The target is a HepT-like domain-containing protein from Desulfuromonadia.

Target sequence: MTAKNIDPTERILSELVELSVLVARVEQGWTKASKSQDDFFLDSVALNLHGFYSGFERIFERISSLIDENIPEGANWHQELLNKMTLEIPGKRPAVISEDLKKNFEMYRGFRHVVRNVYTYHMKPEKIEPLVKKLPSVFTTAEKEIQAFVDFMKNRADETG

Starting minibinder sequence: DLEDILEILIGHIQVLLKAIEEDREADPKDKKALMKVLRFLLKEARKVYRTYMKNPNSKKVQKKANKAIKKLIKIIKKEFKEFYERNQ

Backbone model:
Amino acid sequence: MTAKNIDPTERILSELVELSVLVARVEQGWTKASKSQDDFFLDSVALNLHGFYSGFERIFERISSLIDENIPEGANWHQELLNKMTLEIPGKRPAVISEDLKKNFEMYRGFRHVVRNVYTYHMKPEKIEPLVKKLPSVFTTAEKEIQAFVDFMKNRADETG
Amino acid sequence: DLEDILEILIGHIQVLLKAIEEDREADPKDKKALMKVLRFLLKEARKVYRTYMKNPNSKKVQKKANKAIKKLIKIIKKEFKEFYERNQ
């Protein structure tokens, strides 16, 4: 009932919690996939890797909507959104993420068509394994940089409010 | 172990729901229909989880949970195969 229940920083932090659960689920699924002939676990890992990037993309969309006051549209919107997160916007916000993190996110963004592939093709473990192996460190870095940006958002709100 | 498998299945359905919701290319009517099915399957998976967790050492409960898991996975695969055939 209060304005605090729709705090945009709370939604970002809540998404990070959900992503930490997803990262753990990838590790569980990968272990089971290596021990099973059932395609489901490998398919679930691939789907969760897609979900990993989509979760951060939702965070970026929220930042772009709330602070930049626009959201990329058109055929290239995924790339445009990610690209602008490394740019400072003078008078509005610092960069949201580092160039190094963007480089790692590009690996996962390129995997975005996986939902169709999971249900039409056999997923290949060798395409998935590098993404699984890097996932904990990429998430740790992303969590740190996004939490720092949340601190910026909170300080900006305090100064204007 | 069945607790882990059920958690993976529930998470799998949750990611699918978000992926379909965010799909900008598929026919909206087909998306709405699929999301309705996925919400039903999520509810069923959670019910299987709760029932299993009440008596996880019961062989009857374990057998019933295994059967339900296989059925849910089969339905998901069928629904998504049909969805992508219709939308491509």

All structures here are models, and every effect on binding is predicted from them rather than measured.

The first variant combines E7T, A19N, K77T and F80I. Binder Glu7 and Ala19 only graze the target, while Lys77 rests on target Tyr119 and Phe80 on Val115 and Tyr119. The predicted verdict is greatly reduced binding. Thr77 and Ile80 still reach Tyr119, and Asn19 meets Val115 as position 80 leaves it. However, binder His12 loses its hydrogen bond to target Ser44, and binder Ile76 slips off Tyr119. The fit may loosen overall, but no single mutation can be blamed.

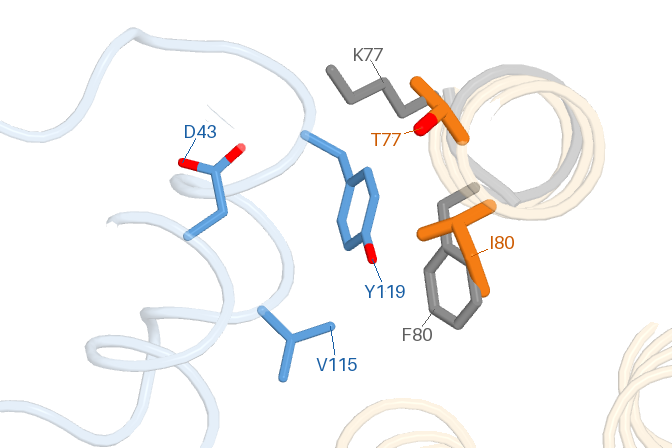
F80I and K77T near target Asp43, Val115 and Tyr119, with old side chains gray, new ones orange and target residues blue. Each close-up shows one of several predicted models, with close polar atoms joined by dashes; the text goes by what most predictions agree on, which may be fewer bonds.

Next come I5T, I8V, H12Y and L16P, all in the binder's first helix. Ile5 touches target Lys32 and Phe41, and Ile8 touches both of those plus Gln28 and Phe40. His12 lies against Phe40, Ser44 and Leu47 and hydrogen-bonds to Ser44 and Tyr119, while Leu16 covers Leu47 and Tyr119. This variant is predicted to bind far more weakly than the running best. Thr5 and Val8 no longer reach Lys32, Tyr12 lacks the Ser44 bond, and Pro16 leaves Leu47. Reduced packing and a helix-disrupting proline are both plausible causes.

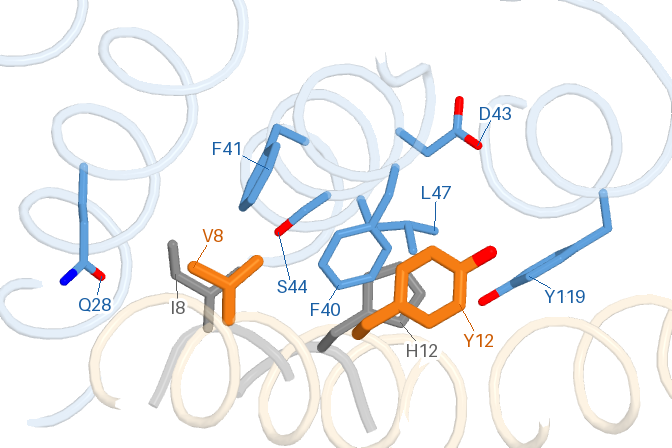
H12Y and I8V beside target Phe40, Phe41, Ser44, Leu47 and Tyr119.

V15A changes a first-helix valine that sits against target Leu47. Predicted binding comes out much weaker than for the running best. Ala15 still touches Leu47, but binder Ile5 loses contact with target Lys32. A lone methyl group probably fills this hydrophobic spot too poorly.

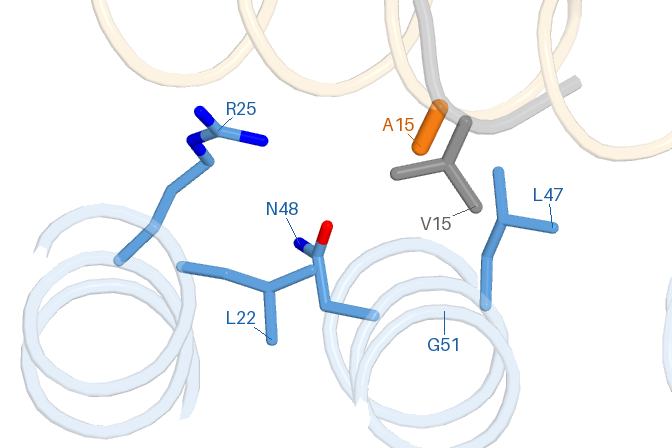
V15A among target Leu22, Arg25, Leu47, Asn48 and Gly51.

E85I replaces a glutamate in the binder's third helix that has no stable contact with the target. The computed verdict is improved binding, and E85I joins the running best. Ile85 makes no stable contact either. Elsewhere, binder Asp23 and Glu25 form salt bridges with target Arg116, and His12 settles against Tyr119 while giving up its Ser44 bond. Binder Leu16 leaves Tyr119. Any benefit seems indirect, and the contacts do not show how it arises.

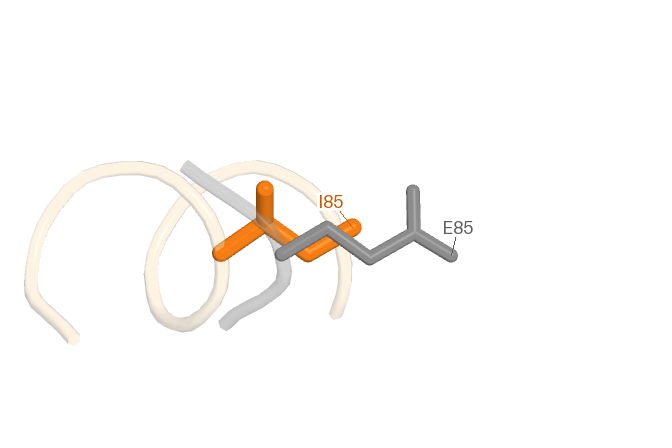
E85I, with no target residue near enough to draw.

I8D alters the first-helix isoleucine nestled among target Gln28, Lys32, Phe40 and Phe41. The variant is expected to bind far more weakly than the running best. Asp8 forms a salt bridge with Lys32 and still touches Phe40, but loses Gln28 and Phe41. The new ion pair probably cannot repay the cost of putting a charge against aromatic rings in place of hydrophobic packing.

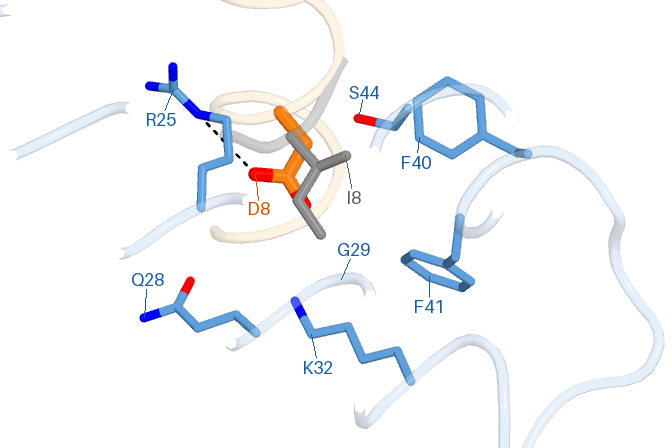
I8D facing target Gln28, Lys32, Phe40 and Phe41.

With L9R, at the neighboring leucine that leans on target Phe40, modelled binding comes out far weaker than for the running best. The model cannot place this variant with confidence, so there are no new contacts to interpret. A long, charged side chain may be a poor match for this nonpolar patch.

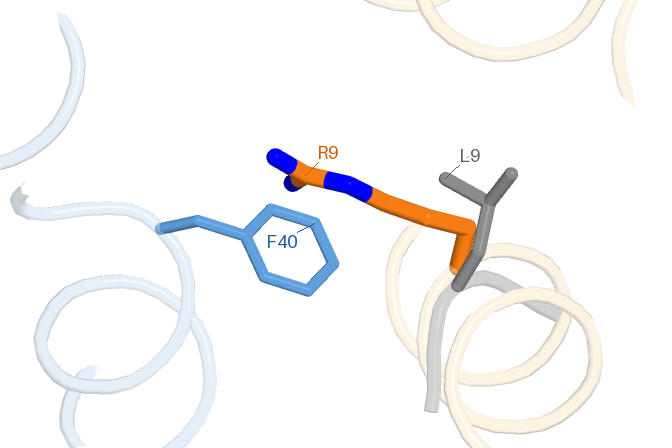
L9R next to target Phe40.

R24H changes a binder loop arginine that pairs with target Glu61 and lies against Trp77. The predicted verdict is essentially unchanged binding, and Arg24 stays. His24 holds no lasting contact, and binder Ile8 and Leu9 lose touch with target Phe40. The arginine's interactions apparently add little, perhaps because an exposed salt bridge competes with water.

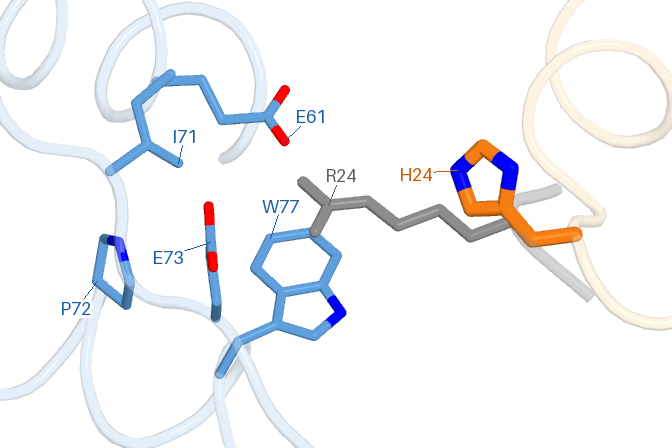
R24H near target Glu61 and Trp77.

A19V enlarges a first-helix alanine that now rests on target Val115. This variant is expected to bind on par with the running best, and it is not kept. Val19 only brushes target Leu47 and His50, and the bridge from binder Glu25 to target Arg116 disappears. The extra bulk seems to find no useful packing.

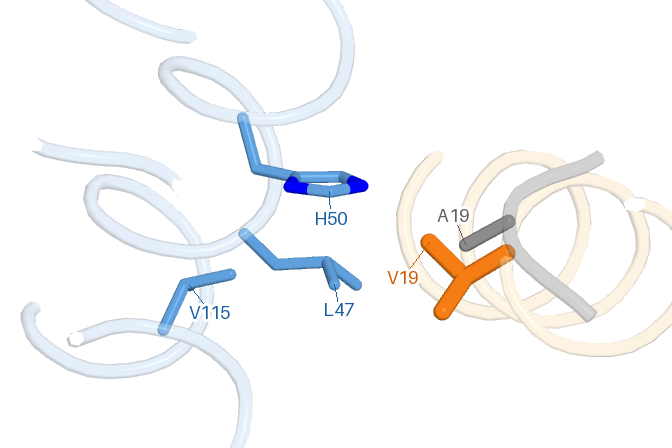
A19V near target Leu47, His50 and Val115.

D23T replaces the binder loop aspartate that forms a salt bridge with target Arg116. Predicted binding comes out weaker than for the running best. Thr23 has no lasting contact, and binder Leu16 takes over from His12 in packing against target Tyr119. The lost charge pairing is the likely cause, which suggests that loop salt bridges differ in value.

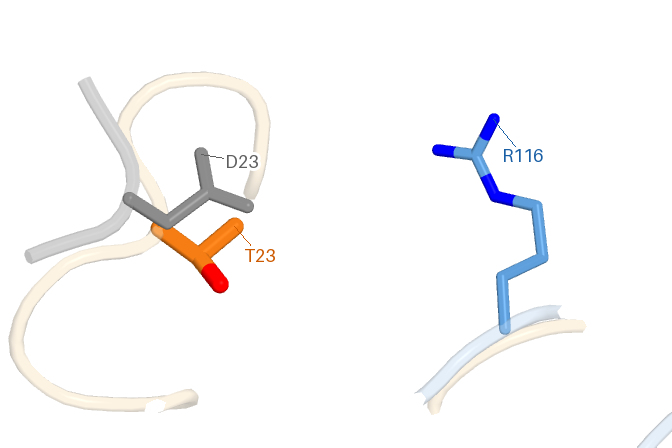
D23T opposite target Arg116.

F80S swaps the third-helix phenylalanine lying on target Val115 and Tyr119 for a small polar residue. The computed verdict is improved binding, so F80S is carried forward with E85I. Ser80 touches only Tyr119. Binder His12 regains its hydrogen bond to target Ser44, and binder Leu16 and Tyr84 close on Tyr119, although Ile76 and Lys77 draw away from it. A small side chain may let the helices settle around Tyr119 in a way that phenylalanine, and perhaps the earlier isoleucine, does not.

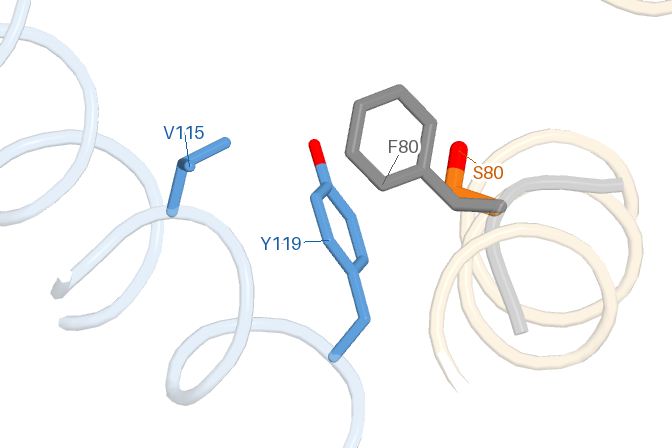
F80S beside target Val115 and Tyr119.

The next variant carries E3K, K18R, R24K and I73V. Binder Glu3 has no stable contact, and Lys18 pairs with target Glu18 while sitting near the like-charged Arg58. Arg24 meets target Glu61 and Trp77, and Ile73 touches Phe40. Binding is expected to be on par with the running best, which stays as it is. Arg18 lies against Arg58 without the Glu18 bridge, Lys3 and Lys24 make no stable contact, and Val73 keeps Phe40. These positions look tolerant, though opposing effects could cancel.

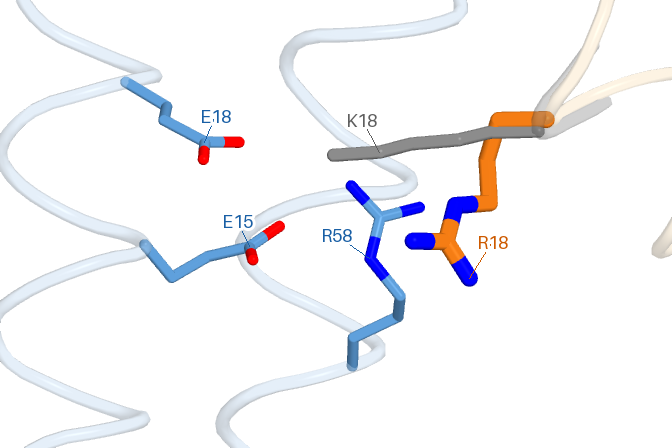
K18R near target Glu15, Glu18 and Arg58.

K18V removes the charge from that same first-helix lysine between target Glu18 and Arg58. Modelled binding comes out about equal to the running best, and Lys18 remains. Val18 only skims Arg58. Losing an attraction and a repulsion together may leave little net change.

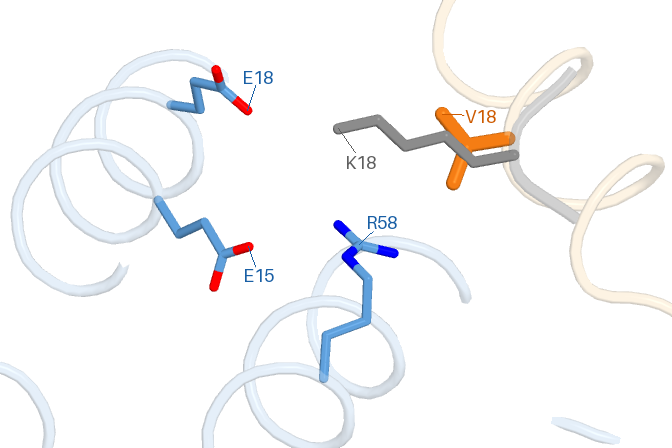
K18V with target Glu15, Glu18 and Arg58.

L16I, K18L, R24Q and I73M arrive together. Binder Leu16 covers target Leu47 and Tyr119, Lys18 pairs with Glu18, Arg24 meets Glu61 and Trp77, and Ile73 touches Phe40. The predicted verdict is reduced binding. Ile16 keeps its partners and Met73 adds Phe41, while Leu18 and Gln24 lose their salt bridges. Binder Asp4 and Glu22 also stop packing against target Lys32 and Arg58, respectively. Since positions 18 and 24 accept other mutations, the shape of Ile16 or Met73 may be at fault, but neither is tested alone.

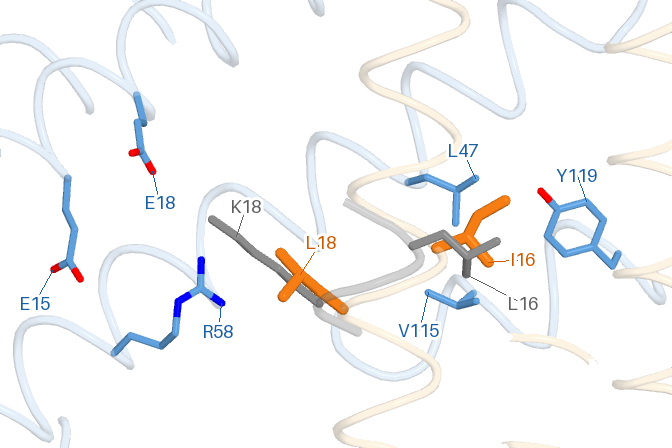
L16I and K18L with target Glu18, Leu47, Arg58 and Tyr119.

Another variant combines D4E, I5T, K59P and K77Y. Binder Asp4 forms a salt bridge with target Lys32, and Ile5 touches Lys32 and Phe41. In the third helix, Lys59 has no stable contact, and Lys77 now only grazes target Asp38, Phe40, Asp43 and Tyr119. This variant is predicted to bind more strongly than the running best, and all four mutations are kept. Tyr77 hydrogen-bonds to Asp43 and packs against both it and Tyr119. Glu4 preserves the bridge, Thr5 keeps only Phe41, and Pro59 makes no stable contact. Binder Ile8 and Ile76 also regain Phe40 and Tyr119, respectively. Tyrosine's ring and hydroxyl plausibly suit this mixed aromatic and acidic site, but the credit belongs to the group.

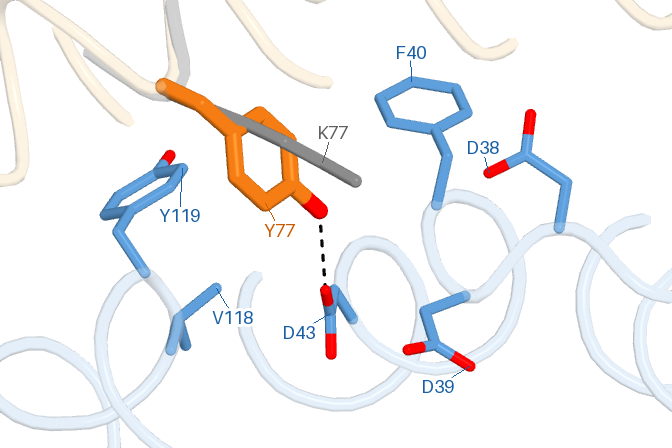
K77Y near target Asp38, Phe40, Asp43 and Tyr119.

V15I lengthens the first-helix valine resting on target Leu47. Predicted binding comes out about equal to the running best, so Val15 stays. Ile15 reaches target Leu22 and Gly51 as well as Leu47. Given the result with alanine, this site seems to need about a valine's bulk and to gain little from more.

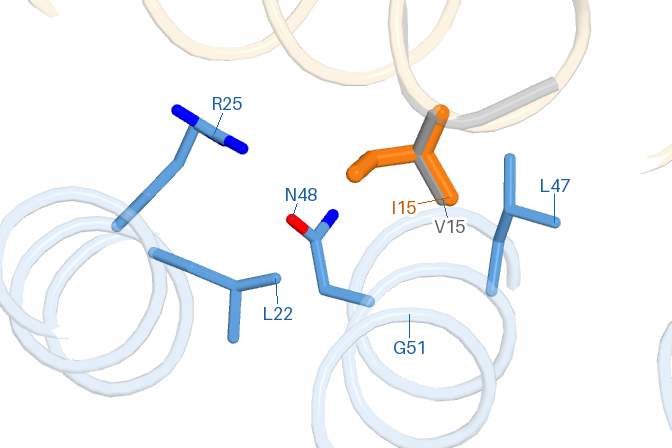
V15I among target Leu22, Leu47 and Gly51.

The overall best design carries D4E, I5T, K59P, K77Y, F80S and E85I. Its interface is modelled with confidence, and it is predicted to bind far better than the starting design.

Final sequence: DLEETLEILIGHIQVLLKAIEEDREADPKDKKALMKVLRFLLKEARKVYRTYMKNPNSPKVQKKANKAIKKLIKIIYKESKEFYIRNQ

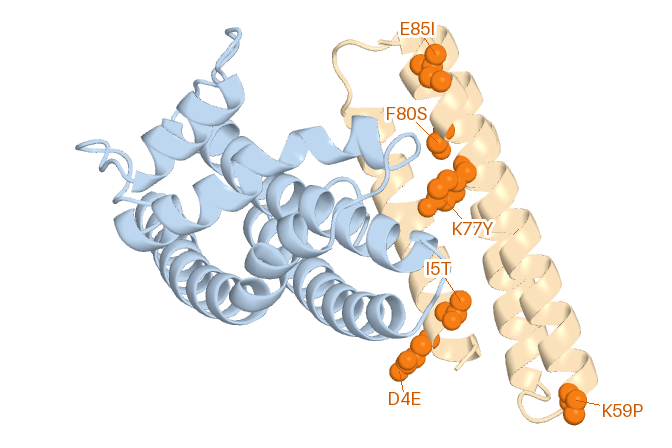
The final complex, with the target pale blue, the binder pale orange and the mutated side chains as orange spheres.

Against this target, the predictions favor a hydrophobic first-helix face, with binder Ile8 on target Phe40 and Phe41, Leu9 on Phe40, and valine or isoleucine at position 15 on Leu47. Binder His12 hydrogen-bonds to target Ser44 and Tyr119, and Leu16 packs on Tyr119, though neither is mutated alone. Around Tyr119, the models prefer a small serine at binder position 80 and, as part of a group, tyrosine at 77 reaching target Asp43. They also favor an acidic residue at 23 for target Arg116 and isoleucine at 85, away from the interface, and they retain an acidic residue at 4 beside target Lys32. Binder positions 18, 19 and 24 appear more forgiving. The changes they disfavor are a charge at 8 or 9, shrinking 15 to alanine, removing the charge at 23 and, less certainly, a proline in the middle of the first helix.